Student: The target is a bacterial ArsR family transcriptional regulator, and the site spans helices, strands and loops. The binder is a nanobody, numbered sequentially along its chain.

Target: MSKQRPSEICNVVATIRVIAGKWKPLILWHLFSGTRRFGELRRLMPEVTEKMLVQQLRELEADELVRREVYPQVPPKVEYSLTDHGRTIRPVLNQMSRWGQAQIERTGETHEGSEESVETVGARPRRKQAAR

Starting nanobody: QWQLVESGGGLVQAGGSLRLSCTASGFTLSIGMDGWYRQTAGNEREWVAFIDPLGTPYYADSVKGRFTISRDNAKNTVYLQMNSLKPEDTAVYYCATFDDEGESWENTKTYWGQGTPVTVSS

Modelled complex:
């Protein structure tokens, strides 16, 4: 096989460098639904500290995935949105969500399979934890 | 109970410099939006400089390159360094902070300082 295996690994690493971290995928996810203020992002992700959210937003802006717009009026309005480039990551996040759903069902956490009716086959027969 | 206390105003000759300070109590500046505004007699307050929640500064065109806004989180204080002052900069300068935690931008709470006069003589 003459495929460029190192280049495929580098592609995955390039993606990870941009979206790695506990909060970056979630920030991007919330911005697909529209423009958000800093306080709105805080309320959507109450587990994130302000310091962490600041750092994550700075990094996403530096990677040109997120745009910040400032309207210096009274009161000022500071909004975050996806760039055109940032919008292109949606298929990646969609697949992460699908994989994550399957992983949650595999472990039997607190979620007992709201993925029924997905036409995709191959999911193991759902077995309720403790036969509930 | 919110309080903003401004200081550093006064009389200065054109070309001179002043540093304004605004210290907050009952509010943490590091999580808010903070700014300096100014008002001349008979006019509305106009923005001068603003720091957003990420700590990025913004300036009105009339002061860009001459004024620098900064924030010291350890002292809970925002500063306005004003260089190369012109008579047109004469105004009452107000510190303001804005609570961005509301569900709607229109409901953003605004807290103003008492104002500190700055006079630039020619």
């Amino acid at each position: 096989m003459s495929k460029q295996r190192p280049s495929e690994i580098c592609n995955v690493v390039a993606t990870i460098r941009v979206i790695a971290g506990k909060w970056k995928p979630l920030i991007l996810w919330h911005l697909f639904s529209g423009t958000r203020r800093f306080g709105e992002l805080r309320r959507l992700m109450p587990e994130v500290t302000e310091k962490m959210l600041v750092q994550q937003l700075r990094e996403l802006e530096a990677d040109e995935l997120v745009r910040r717009e400032v309207y210096p009026q009274v009161p000022p309005k500071v909004e975050y949105s996806l760039t055109d480039h940032g919008r292109t990551i949606r298929p990646v996040l969609n697949q992460m969500s699908r994989w994550g759903q399957a992983q949650i069902e595999r472990t039997g956490e607190t979620h007992e399979g709201s993925e029924e009716s997905v036409e995709t086959v191959g999911a193991r027969p759902r077995r309720k934890q403790a036969a509930r | 109970q919110w309080q903003l206390v401004e200081s550093g105003g006064g009389l200065v000759q054109a070309g001179g410099s002043l540093r304004l300070s605004c210290t907050a109590s009952g509010f943490t500046l590091s999580i808010g939006m903070d700014g300096w505004y100014r008002q001349t007699a008979g006019n509305e307050r106009e923005w001068v400089a603003f720091i957003d929640p990420l700590g990025t500064p913004y300036y009105a065109d009339s002061v860009k390159g001459r004024f620098t806004i900064s924030r010291d989180n350890a002292k809970n204080t925002v500063y306005l360094q004003m260089n190369s002052l012109k008579p047109e900069d004469t105004a009452v300068y107000y510190c303001a902070t804005f609570d961005d935690e509301g569900e709607s931008w229109e409901n953003t709470k605004t807290y103003w300082g008492q104002g500190t006069p700055v006079t630039v003589s020619s």

Tutor: Every structure and binding effect here comes from a computer model, so nothing is measured.

Student: The first step makes F50W, D100P, S104Y and T110S. In CDR2, F50 rests on target V70, P76 and V78. In CDR3, D100 salt-bridges target R37, while S104 and T110 graze target R37 and P75 respectively. What happens?

Tutor: It ranks far worse, with no reliable placement, so the start remains the running best. Proline cannot keep the salt bridge and tryptophan may crowd its patch, but neither is tested alone.

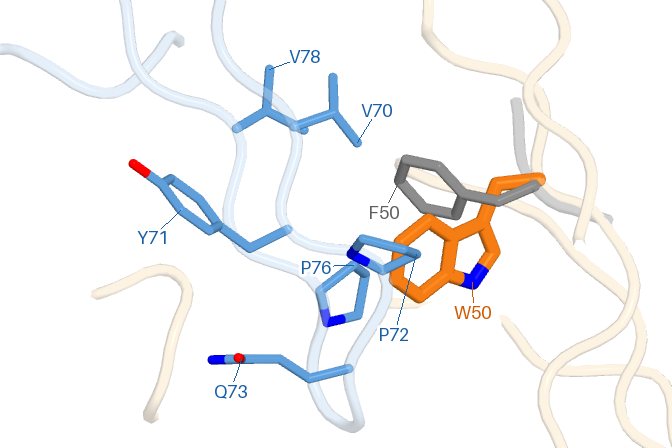
F50W laid onto the earlier pose, old side chain gray and new orange, with target residues including V70, P76 and V78 in blue. Each close-up shows one of several predicted models, with close polar atoms joined by dashes; a bond that most other predictions lack is treated as absent in the text.

Student: What about I31L and E101S? CDR1's I31 touches target E50, and our E101 sits near that like charge while making a backbone hydrogen bond to target R43.

Tutor: Computed binding is about level, and neither is kept. The contact and bond both persist, so easing the charge repulsion seems to offer little.

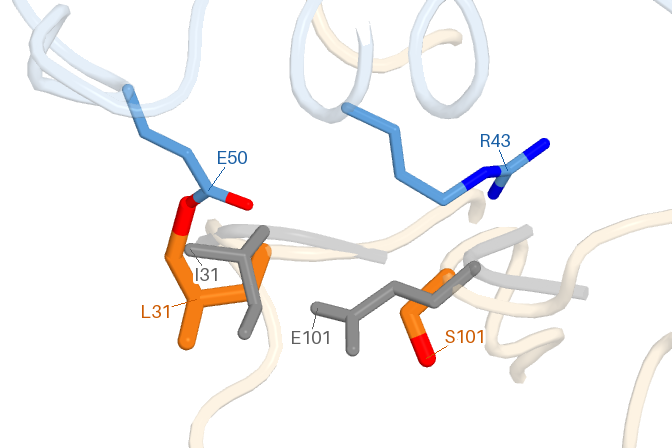
I31L and E101S beside target R43 and E50.

Student: And W105Y with T108V, in CDR3? W105 lies against target R37, Q73, P75 and K77, hydrogen-bonding to the backbone of P75 and P76. T108 also meets target P75.

Tutor: This ranks better and becomes the running best. Y105 keeps that packing and the P75 bond and adds a hydrogen bond to target Q73, though the P76 bond and our G102's backbone bond to target R37 go. Tyrosine's hydroxyl may suit this loop, as may nonpolar V108 against the target's P75 ring.

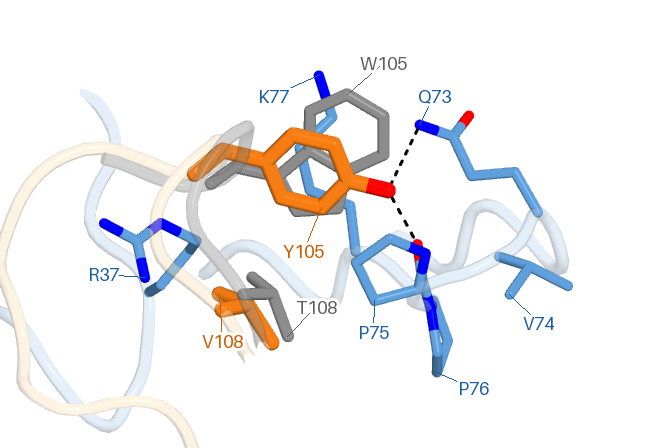
W105Y and T108V with target R37 and Q73 through K77.

Student: Next come M33I and Y105W. Our M33 touches target P76, and Y105 has the bonds just described.

Tutor: Computed binding goes down, so both are dropped. I33 reaches target P76 and V78, but W105 makes neither of tyrosine's hydrogen bonds, a plausible cause.

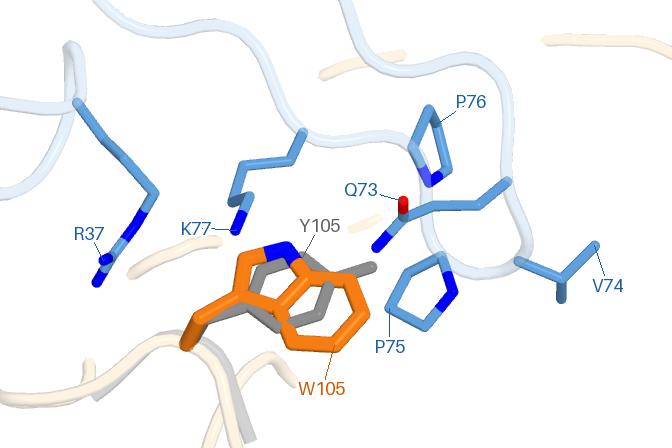
Y105W near target R37, Q73, P75 and K77.

Student: How about G32F and S104Y? Our G32 has no consistent partner, and S104 only brushes target R37.

Tutor: It ranks far worse, and the model finds no convincing arrangement. S104Y also appears in the first step, so a ring may fit poorly there, though it never comes alone.

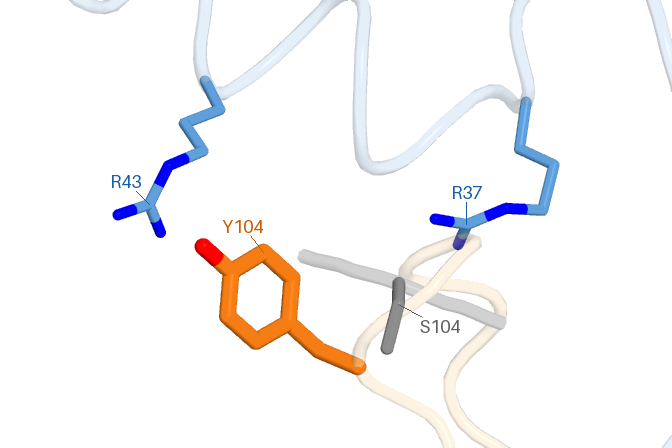
S104Y laid onto the earlier pose, by target R37 and R43.

Student: Then L54T and T56E, in CDR2? L54 nestles among target F38, V54, L57, R58, R68 and Y80. T56 touches and hydrogen-bonds to target R68.

Tutor: By the model, this is less likely to bind. T54 hydrogen-bonds and E56 salt-bridges to target R68, but leucine's packing vanishes. The polar links probably cannot repay the loss of a filled hydrophobic pocket.

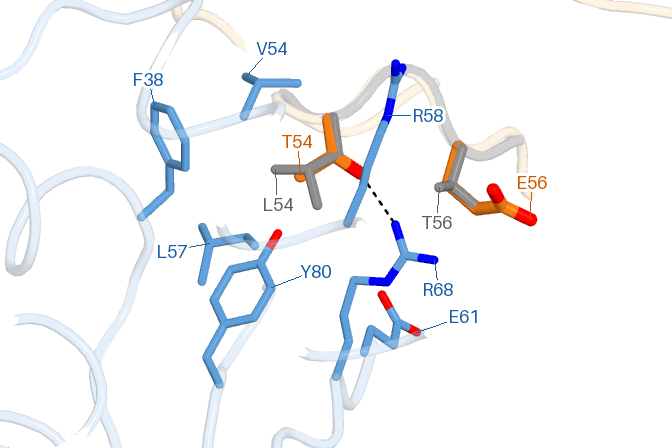
L54T and T56E with target F38, V54, L57, R58, R68 and Y80.

Student: Now T56D, E101S, G102P and S104N. T56 bonds to target R68 as before, while the three CDR3 residues skim the target around R37 and R43.

Tutor: Computed binding goes up, and all four join the running best. D56 salt-bridges target R58 and R68. Our P102 and D100 gain backbone bonds to target R37, although Y105 loses its packing against target Q73. Aspartate suits paired arginines and proline may steady CDR3, but the credit cannot be divided.

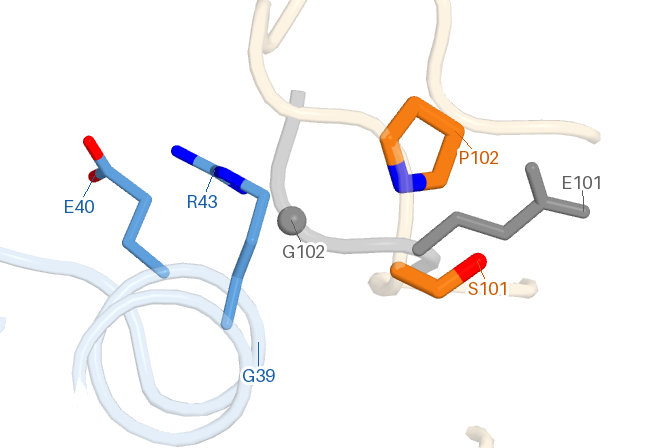
G102P and E101S near target G39, E40 and R43.

Student: What of L29V, M33I, P57T and P102G? Our L29 and P57 lack lasting contacts, M33 now meets target P76 and V78, and P102 has that backbone bond.

Tutor: The variant ranks far worse. Its contacts are essentially unchanged and don't explain why. Losing two prolines might loosen the loops, and M33I again accompanies a decline.

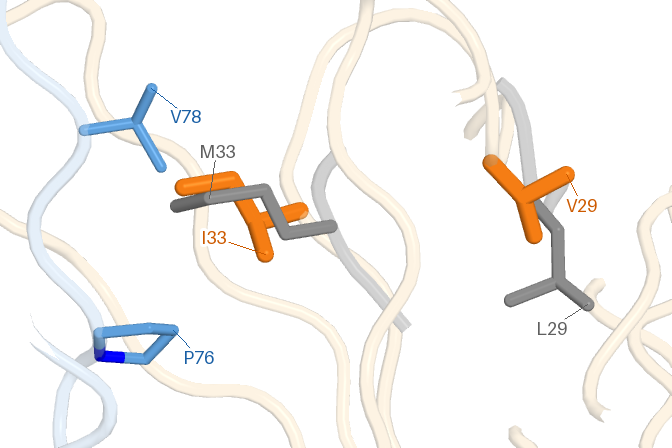
M33I and L29V with target P76 and V78.

Student: And G32F, D34N, P57T and E103P? Of these, only E103 consistently engages the target, through a backbone bond to R37 and packing plus a salt bridge with R43.

Tutor: It ranks worse despite some new contacts, including our I31 against target R42. P103 keeps the backbone bond, but the R43 salt bridge disappears, as does our D100's with target R37. Those losses may outweigh the gains.

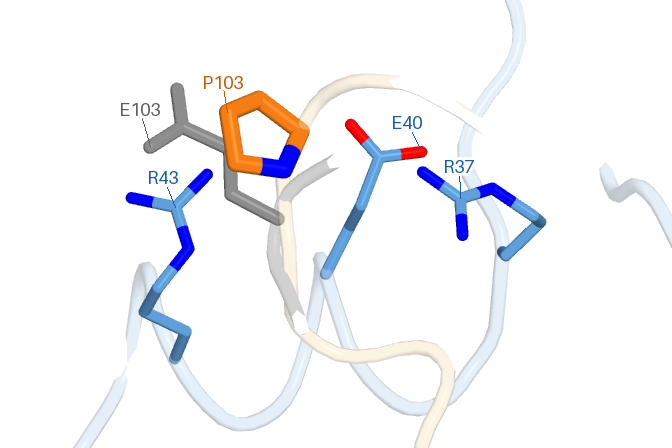
E103P beside target R37, E40 and R43.

Student: Next are P53G and Y105R. P53 sits against target F38 and V78, while Y105 contacts target R37, Q73, P75 and K77.

Tutor: Computed binding goes down sharply. G53 makes only glancing contact, and R105 turns to target E40 and the T35 backbone. Our D100 and P102 lose their bonds to target R37. Either lost packing or a disturbed CDR3 could be responsible.

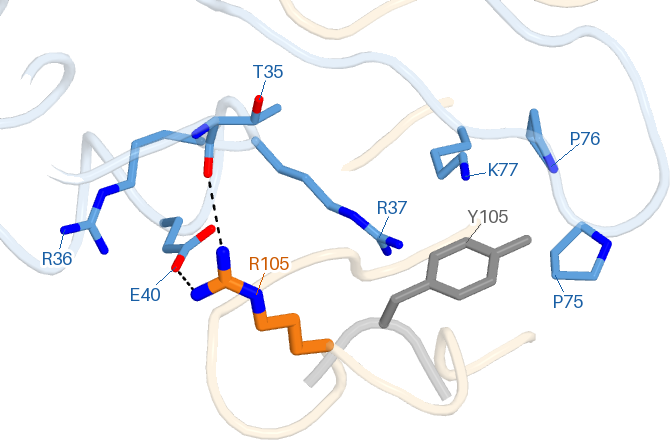
Y105R among target T35, R37, E40, P75 and K77.

Student: How do Y58W and T110S fare? CDR2's Y58 hydrogen-bonds to target R68 and leans on V70. Our T110 grazes target P75.

Tutor: The pair ranks better and is carried forward. W58 gives up the hydrogen bond but lies against both target R68 and V70, while S110 stays peripheral. The broader ring plausibly covers more surface, though serine may contribute.

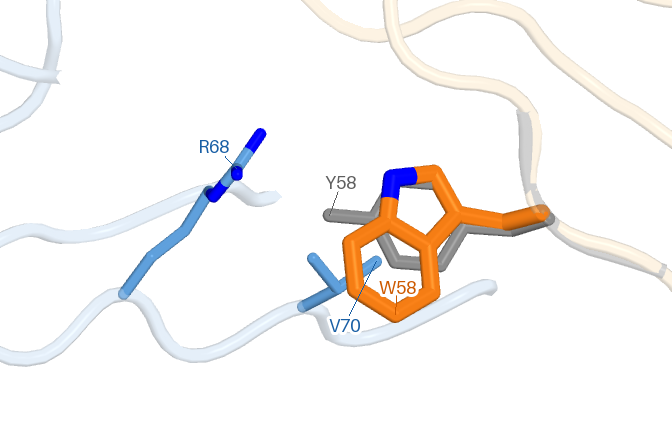
Y58W by target R68 and V70, with the old binder laid onto the new pose.

Student: What about I31R and L54P? I31 touches target E50, and L54 fills its pocket.

Tutor: The model makes this far less likely to bind. R31 finds no stable partner. P54 keeps a backbone bond to target R58, but its packing shrinks to target F38 and V54, suggesting proline cannot reach deeply enough.

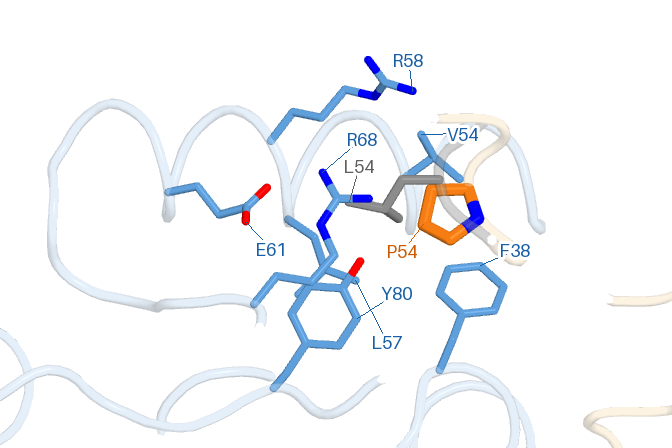
L54P with target F38, V54, L57, R58, R68 and Y80.

Student: Then G26D, S30N, D34V and F50V? Our G26 and D34 have no regular contacts, S30 brushes target E50, and F50 covers target V70, P72, P76 and V78.

Tutor: It ranks far worse. V50 loses hold of that patch, and our D100 and E103 lose backbone bonds to target R37. Valine is probably too short, though the CDR1 mutations may also matter.

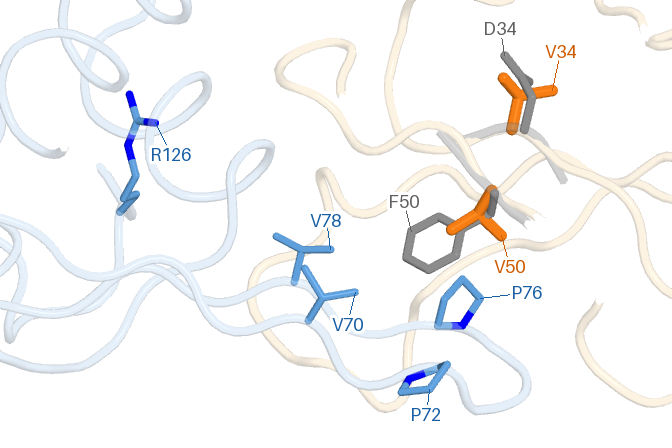
F50V and D34V with target V70, P72, P76 and V78.

Student: And E103D with V108L? E103 has a backbone bond to target R37, and V108 rests on target P75.

Tutor: The ranking hardly moves, so the running best stands. L108 still meets target P75. D103 loses its bond, but our P102 gains one to target R43, perhaps compensating.

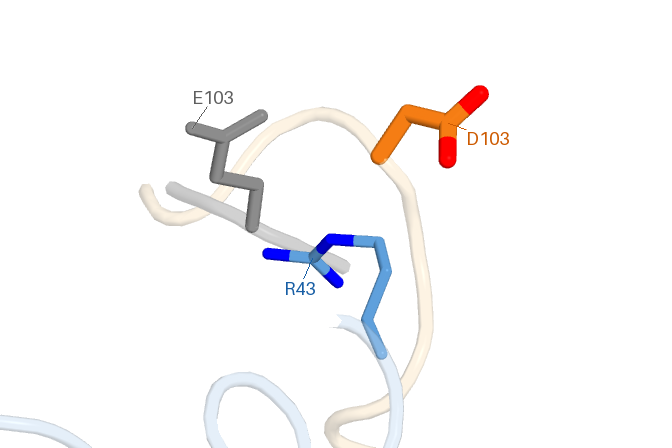
E103D near target R43, with the old binder laid onto the new pose.

Student: What about L54D and F98Y? L54 occupies the pocket, and CDR3's F98 presses on target P75 and P76.

Tutor: Computed binding goes down steeply, leaving no trustworthy pose to inspect. Burying a charge among hydrophobic residues is probably costly, though tyrosine's added hydroxyl could also interfere.

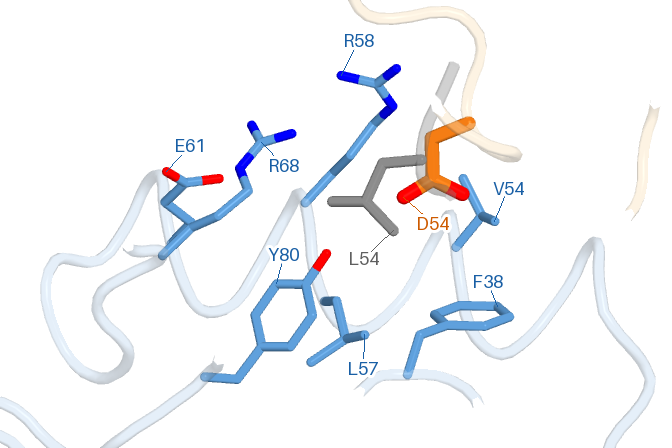
L54D laid onto the earlier pose, among target F38, V54, L57, R58, R68 and Y80.

Student: Which design is best overall?

Tutor: The one carrying T56D, Y58W, E101S, G102P, S104N, W105Y, T108V and T110S. It ranks far better than the start, with a moderately confident predicted interface.

Final nanobody: QWQLVESGGGLVQAGGSLRLSCTASGFTLSIGMDGWYRQTAGNEREWVAFIDPLGDPWYADSVKGRFTISRDNAKNTVYLQMNSLKPEDTAVYYCATFDDSPENYENVKSYWGQGTPVTVSS

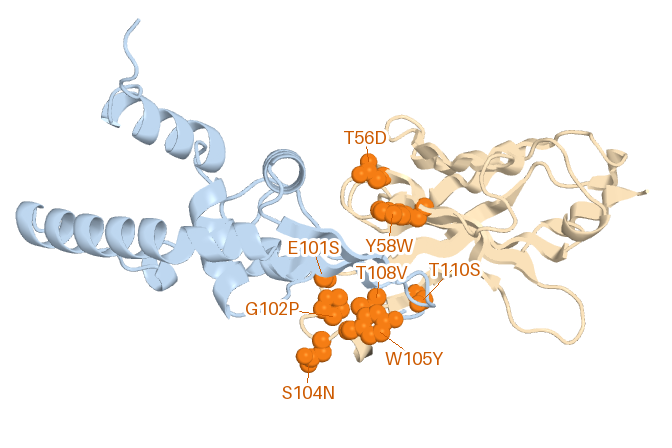
The final complex, target pale blue and binder pale orange, with side chains that differ from the start as orange spheres.

Student: So what does this target want?

Tutor: The predictions favor leucine at binder position 54, beside P53, for the pocket around target F38. They favor aromatic and nonpolar cover for the target's proline-rich stretch from V70 to V78, supplied by our M33, F50, W58, F98, Y105 and V108, plus framework Y37, W47 and W112. Acidic side chains suit the arginines: our D52 and D56 pair with target R68, D56 also with R58, and our D100 with target R37, which CDR3's backbone holds too.

The mutations come in groups, so individual roles are inferences. Still, the predictions argue against polar residues or proline at binder position 54, shrinking F50 or P53, replacing Y105 with arginine, and removing loop prolines.